A nanobody against a morphogenetic protein from Eubacteriales

The target was a morphogenetic protein from Eubacteriales. The site of interest spread over helices, strands and loops, and it mixed many acidic side chains with several arginines and some hydrophobic residues.

Here is the target sequence: MKRSDLLQIAKPILFNTDMVRATLDDQKTSTRRVVKKKYSNTELKMKTDKYGSRLIEIQKDIEGETYGQKQDGGSWHRLRAYIEPKPPYRPGDILYVRETWWRNYYHQYGKYFYRADGEEVQIPVITGGTALHRKADGLKWHPSIHMPKEAARLFLRVTEVRVEPLQDITPQEAYLEGARCTCMTPVPECAGNKDEFIKIWNNTVKKKDLPLYGWDANPWVWVIEFERLVCE

The binder was a nanobody of 119 residues, which began as: DVQLVESGGGLVQAGGSLRLSCAASGFTFSFHAMYWGRQAPGKGREWVSGIGGHGRYTYYADSVKGRFTISRDNAKNTLYLQMNNLKPEDTALYYCARLDGSNRGKPYWGQGTQVTVSS

Folding the sequences together gives this model.
């Protein structure tokens, strides 16, 4: 598929530099995103009925209120309302990865550079008729959220989306998230992969939100599986 | 159908060398990190080495570091393990593997190739 066609339909996804590196190395094939509640007086739970099993956001139990008719002067029971949270992506979606980036603003045909390729950038300089390379002076990496769409180089296709409790992640799945044990052998079954994933997860959650969305809260998460695309 | 077929095992004296191969089919080989594992008689399976999809990153168990070299040829869909300075404790059934994200990250294993190192 041509790059220009992908750019027209692709949705953004933000990865930090380590997650971009894991994706470029074809280690990272999944990502987890918290299921956020829309309302404060609700809980998330699995509902199973004749239509199947799905996650719902439902009103918490309300004591003392009744919306229902009883034969002998009973109270009304309020029917519990619910909604179905929407996933951020769906199978078949095309994604472009926004990553930490830099551009040479002093060159007419400025080239994009990515922190995932190296912490320092070498740029060509002509001195006395000889082409040389030197470290870019004053380089300050730009955050991924500001990366322009035309700078995208990494495209993904969403293959599966599911929902599960965060703590159901296995060490192997943590490895496929891009987490690597800091132990001597970073293999898929290393228990330290999960420990590293826990650190990464809690570092991405604001401190005030840890009671709701931190690892210990065991929140519901969208599990988004993807494959890397080759573009021409 | 994912298929992983190992070859190149055999009997070798301590200090010798062997090169294992793993022929892969049924998936886009270059987009997957690949691994070697081994299982000695009466022991559990252990990971030996791993390599990223484009071969830029490699991993080795401490017991084999400096002696074994993992590589891949993406044009031939083949994974390799060069084993040098073999020791009797390297005797095992050697497997190649790929992870399966749709199965909780559990590996696809090949059938294995036997390596026997005599003293």
């Amino acid at each position: 598929m041509k790059r220009s066609d992908l750019l027209q339909i692709a949705k953004p996804i933000l990865f930090n530099t380590d997650m971009v590196r894991a994706t470029l190395d074809d280690q990272k094939t999944s990502t987890r995103r918290v299921v956020k509640k829309k309302y404060s007086n609700t809980e998330l739970k699995m509902k199973t009925d004749k239509y199947g099993s799905r996650l719902i956001e439902i009103q918490k139990d309300i004591e003392g209120e009744t919306y229902g008719q009883k034969q002998d002067g009973g109270s009304w029971h309020r029917l519990r309302a619910y909604i179905e949270p929407k996933p951020p992506y769906r199978p078949g979606d095309i994604l472009y990865v926004r990553e930490t980036w830099w551009r040479n603003y002093y060159h007419q045909y400025g080239k994009y550079f990515y922190r995932a390729d190296g912490e320092e950038v070498q740029i060509p300089v002509i001195t006395g008729g000889t082409a040389l390379h030197r470290k870019a002076d004053g380089l300050k990496w730009h955050p991924s959220i500001h990366m322009p769409k035309e700078a995208a180089r990494l495209f993904l296709r969403v293959t599966e989306v599911r929902v599960e409790p965060l703590q159901d992640i296995t060490p192997q799945e943590a490895y496929l998230e891009g987490a690597r044990c800091t132990c001597m052998t970073p293999v898929p079954e290393c228990a330290g992969n999960k420990d590293e994933f826990i650190k990464i997860w809690n570092n991405t959650v604001k401190k005030k939100d840890l009671p709701l969305y931190g690892w210990d809260a065991n929140p519901w998460v969208w599990v988004i599986e993807f494959e890397r695309l080759v573009c021409e | 159908d994912v298929q992983l077929v190992e070859s190149g095992g055999g009997l070798v004296q301590a200090g010798g060398s062997l090169r294992l191969s793993c022929a892969a089919s049924g998936f886009t080989f270059s987009f997957h990190a690949m691994y070697w594992g081994r299982q000695a008689p009466g022991k559990g399976r252990e990971w030996v080495s791993g390599i990223g999809g484009h071969g830029r990153y490699t991993y080795y168990a401490d017991s084999v570091k400096g002696r074994f070299t993992i590589s891949r040829d993406n044009a031939k869909n083949t994974l390799y393990l060069q084993m040098n300075n073999l020791k009797p404790e390297d005797t095992a059934l050697y497997y190649c593997a790929r992870l399966d994200g749709s199965n909780r990250g559990k590996p696809y294993w090949g059938q294995g190739t036997q390596v026997t190192v005599s003293s």

Residues are numbered sequentially along each chain, without an antibody numbering scheme. All the structures and effects on binding came from computation, not from experiment. Each mutant was compared with the parent, meaning the best design up to that point.

We began in the binder's CDR2 with G to Y at position 53, which was predicted to weaken binding. Neither the starting design nor the mutant could be placed reliably on the target, so there were no trustworthy contacts to explain it.

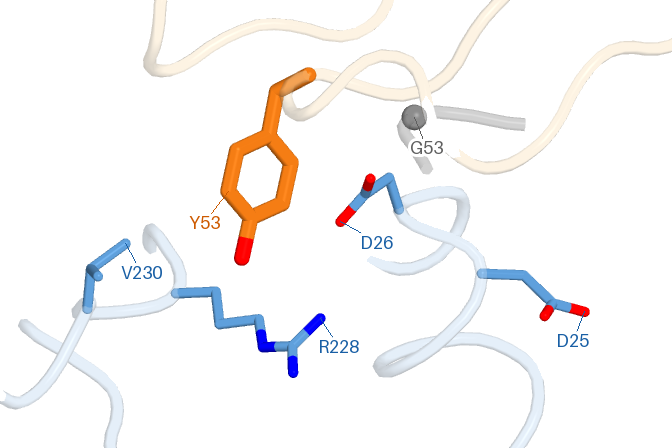
G to Y at position 53, with the old side chain in gray, the new one in orange, and target residues D25, D26, R228 and V230 in blue. Here and below, any dashes link polar atoms that lie close in one sampled model; the description keeps to bonds found in a majority of the models.

In CDR3, R to Y at position 104 also gave weaker predicted binding. The binding mode was again uncertain, although giving up a positive charge could plausibly hurt against so acidic a site.

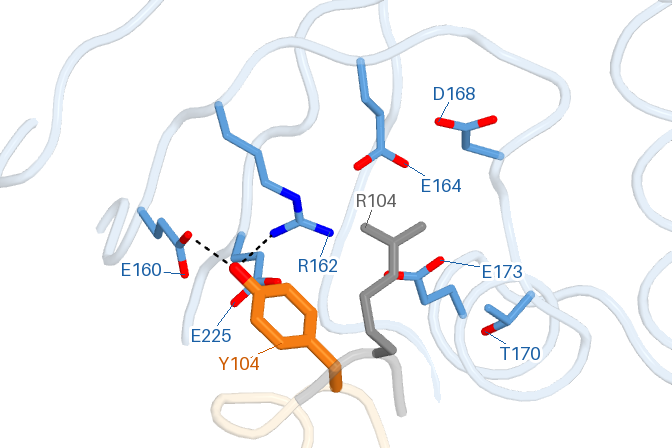
R to Y at position 104, with target residues including R162, E164, D168 and E173.

With R to A at position 104, the nanobody was predicted to bind more weakly. Its placement remained unclear, but because a small side chain also fell short, tyrosine's bulk seemed unlikely to be the whole explanation.

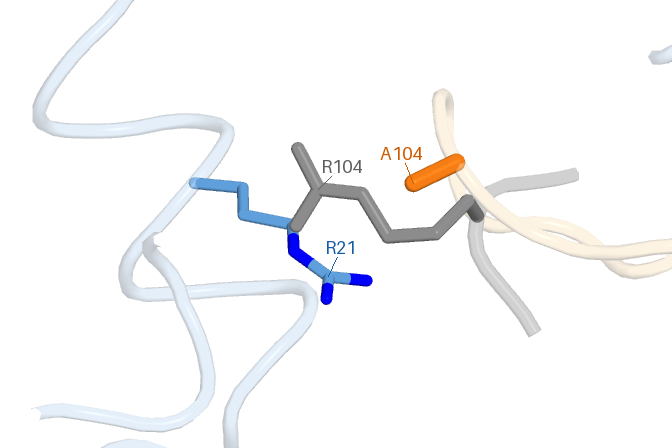
R to A at position 104, with the parent laid onto the mutant's pose and target R21 drawn.

R to L at position 104 was likewise expected to reduce affinity, still with no dependable structure. Aromatic, small and aliphatic replacements had all lost to arginine, suggesting that its charge or hydrogen bonding mattered. The starting design remained the parent.

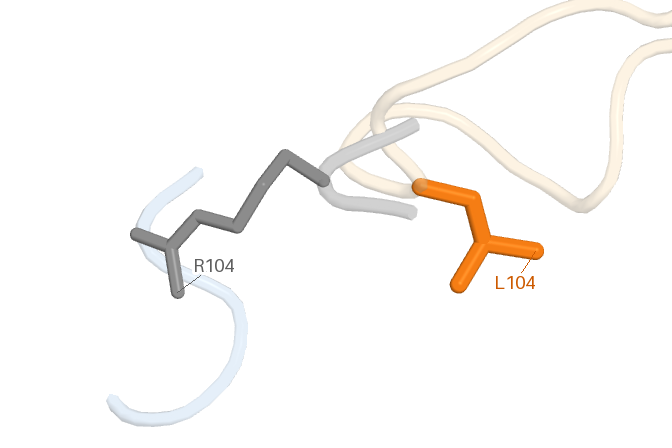
R to L at position 104, with the parent laid onto the mutant's pose and no target residue near enough to draw.

The next mutant combined A to M at position 33, in CDR1, with Y to F at position 57, in CDR2, and it was predicted to bind more tightly. The binder now took up a credible position, with M33 resting against target Q27 and Y175, and F57 just brushing target Y175 and R180. Methionine's long, flexible side chain may have filled space that alanine could not reach, while phenylalanine had no hydroxyl to accommodate. Neither mutation was tried alone, so the credit belonged to the pair, and both were carried forward.

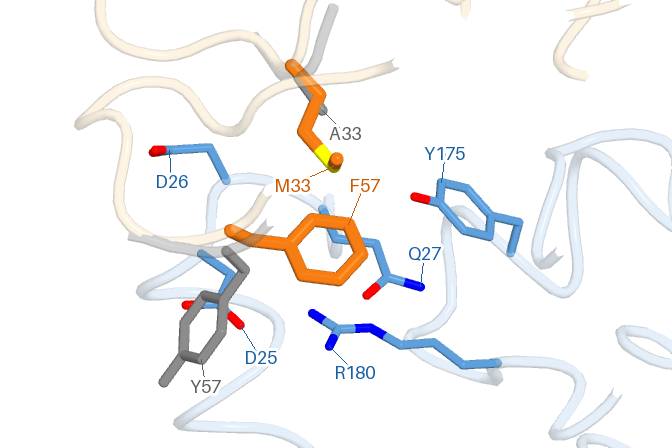
A to M at position 33 and Y to F at position 57, with target D25, D26, Q27, Y175 and R180.

On this new parent, G to A at position 105 was predicted to weaken binding sharply. The CDR3 glycine had grazed target Q172, E173 and L176, whereas the mutant had no well-defined placement. Perhaps there was no room for even a methyl group, or the loop needed a backbone shape that favored glycine.

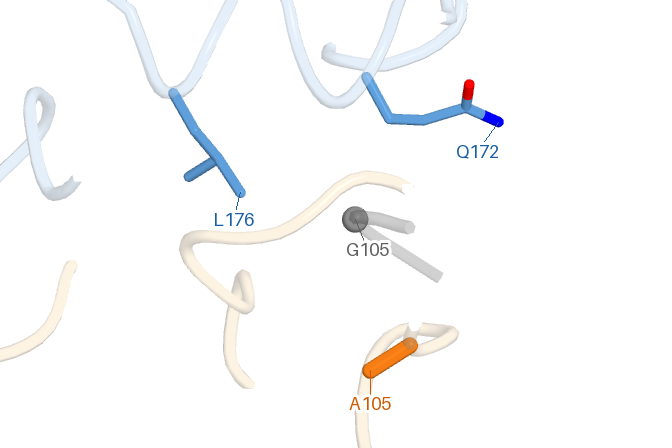
G to A at position 105, with the mutant laid onto the parent's pose beside target Q172 and L176.

Back in CDR2, G to R at position 52 was expected to reduce affinity. The glycine had made light contact with target D25 and D26, which might seem to invite a positive charge. Yet the arginine mutant could not be positioned with confidence, possibly because so long a side chain crowded the interface.

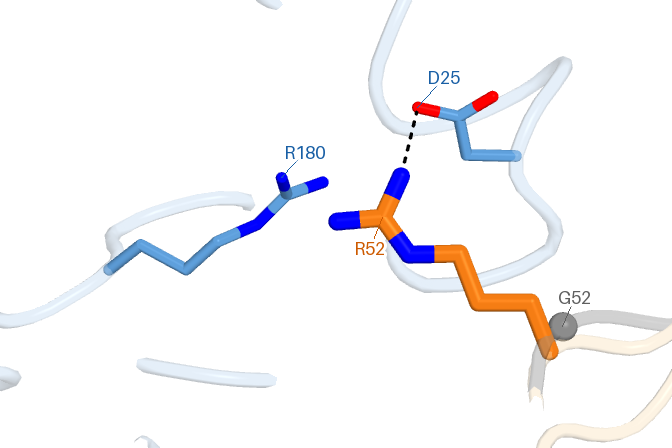
G to R at position 52, with target D25 and R180.

F to V at position 31, in CDR1, made predicted binding stronger. Phenylalanine had lain against target R228 and V230, and valine sat against E227 and R228 instead. A compact, nonpolar side chain may have fitted more comfortably along this strand than the ring did. This mutant became the parent.

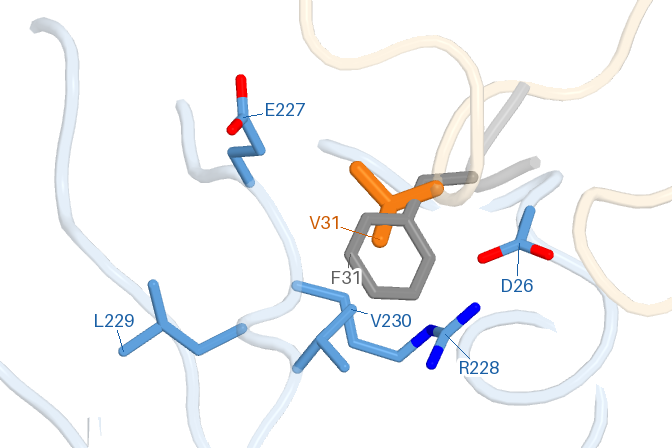
F to V at position 31, with target D26, E227, R228, L229 and V230.

Then came G to K at position 52 together with S to K at position 102, a mutant predicted to bind more weakly. K52 formed a salt bridge with target D25, and position 102 in CDR3 kept its backbone hydrogen bond to target E225. However, binder H54 lost its packing against target R228, and binder F57 lost its packing against D25. As with arginine, bulk at position 52 may have displaced its neighbors, though a cost from K102 could not be excluded. Neither mutation was kept.

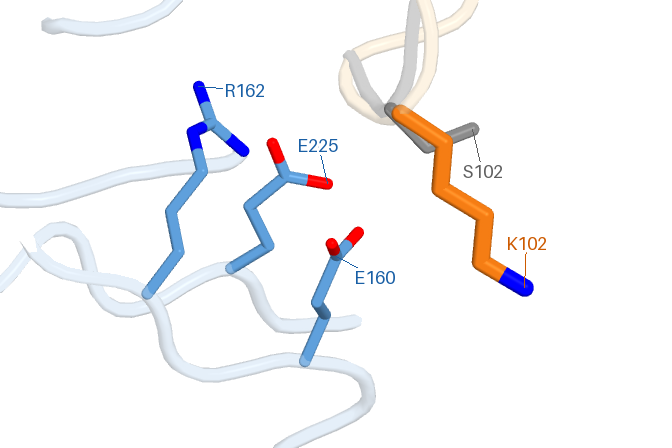
S to K at position 102, with target E160, R162 and E225.

S to E at position 30 was expected to enhance affinity. Serine had only skimmed target V230, and the longer glutamate packed against it. Elsewhere, binder M33 picked up packing with target Y175 again, while binder R56 settled against target L24 and formed a salt bridge with D25. Binder H54 lost its packing with target R228, so the benefit may have come from a shift across the interface. E30 joined the parent.

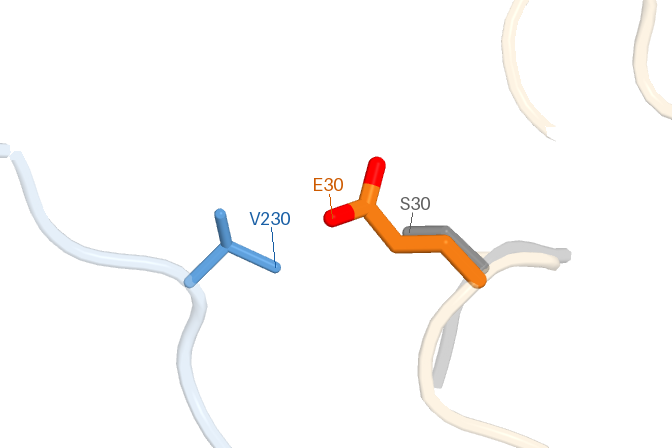
S to E at position 30, with target V230.

With R to F at position 56, in CDR2, predicted binding was far weaker. Arginine had offered both a surface for target L24 and a charge for D25. Phenylalanine could supply at most the first, and the mutant had no reliable binding mode, which suggested that the salt bridge was important.

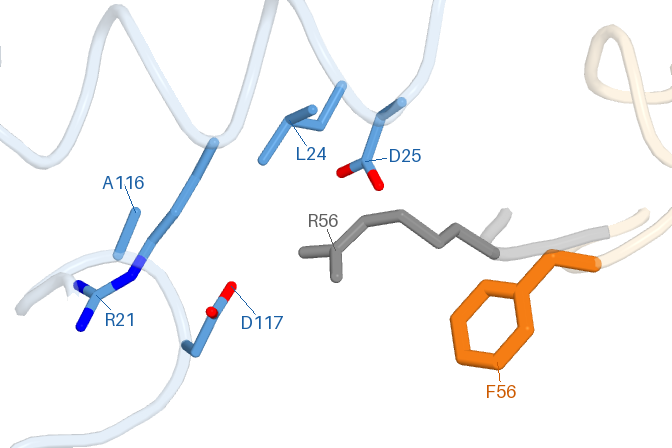
R to F at position 56, with target R21, L24, D25, A116 and D117.

V to K at position 31 was predicted to weaken binding greatly. Where valine had packed against target R228, lysine made a salt bridge with target E227 but also approached the positive charge of target R157. Binder H54 gained a backbone hydrogen bond to target D26. Against that, binder T28 lost its hydrogen bond to E227, and binder E30 and R56 lost their packing with target V230 and L24, respectively. Repulsion and these losses apparently outweighed the new bonds.

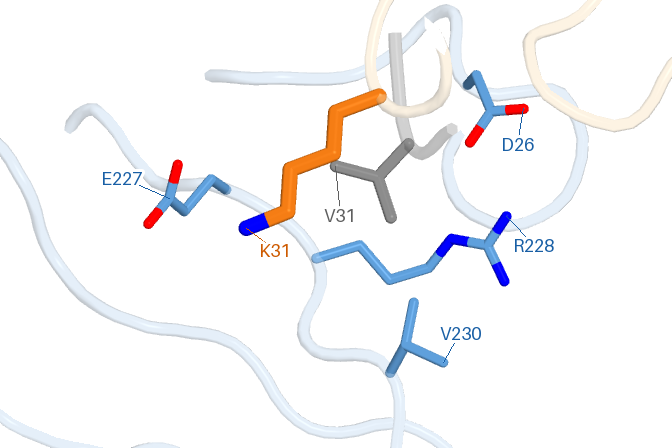
V to K at position 31, with target D26, E227, R228 and V230.

The opposite charge, V to D at position 31, was expected to reduce affinity by a wide margin too. Valine's contact with target R228 gave way to an uncertain placement, leaving no contacts to interpret. Repulsion from target E227 was one possibility, since a patch of mixed charge can penalize either sign.

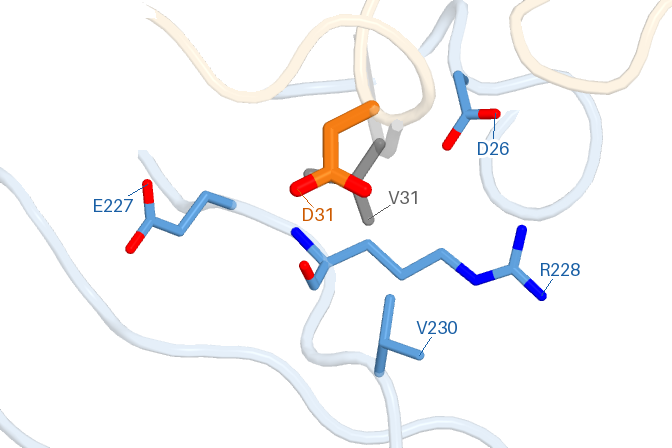
V to D at position 31, with target D26, E227, R228 and V230.

The mutant with G to S at position 105 was predicted to bind much more weakly. Glycine had sat lightly against target Q172, E173 and L176, and serine, like alanine, left the binder without a convincing position. A polar group evidently did not help, which again pointed to space or backbone shape.

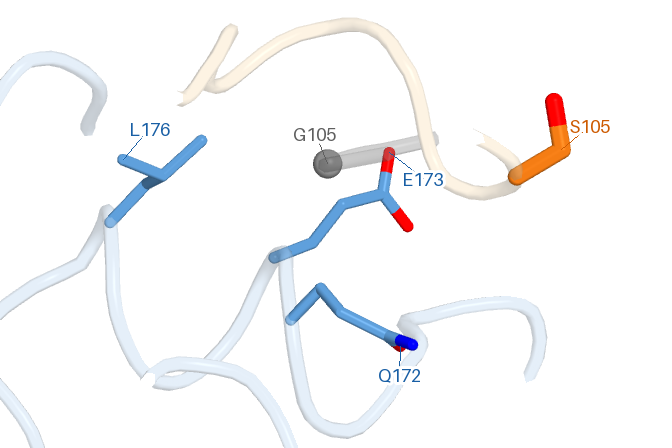
G to S at position 105, with the mutant laid onto the parent's pose beside target Q172, E173 and L176.

The best design therefore carried E30, V31, M33 and F57. Its predicted binding was far stronger than that of the starting design, and its interface was modelled with moderate confidence.

Its sequence was: DVQLVESGGGLVQAGGSLRLSCAASGFTFEVHMMYWGRQAPGKGREWVSGIGGHGRFTYYADSVKGRFTISRDNAKNTLYLQMNNLKPEDTALYYCARLDGSNRGKPYWGQGTQVTVSS

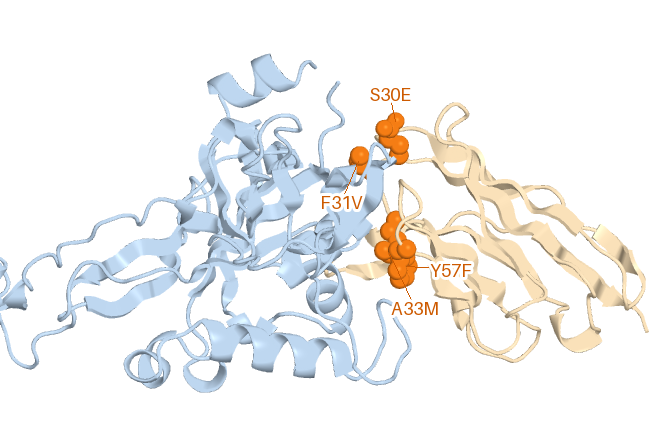
The whole final complex, with the target in pale blue, the binder in pale orange, and side chains that differ from the start as orange spheres.

So what did this target want from a binder? The predictions favored hydrophobic and aromatic side chains around target Y175, L176 and the loop from T185 to E189, supplied by binder M33, Y35, W47, F57, Y59 and L99. Of these, Y35, W47, Y59 and L99 were never varied, so their roles rested on the modelled contacts alone. The predictions also favored two binder arginines facing acidic residues, with R56 paired to target D25, and R104 to target E164 and E173 despite the nearby R162. In CDR1, they preferred a compact, nonpolar residue at position 31 against target R228 and a glutamate at position 30 reaching V230, alongside a hydrogen bond from binder T28 to target E227.

They argued against replacing either arginine with a neutral residue, putting a charge at position 31, or adding bulk at glycines 52 and 53. At position 105, even a small side chain carried a large predicted cost. And a new salt bridge was not favored when established contacts were lost along with it.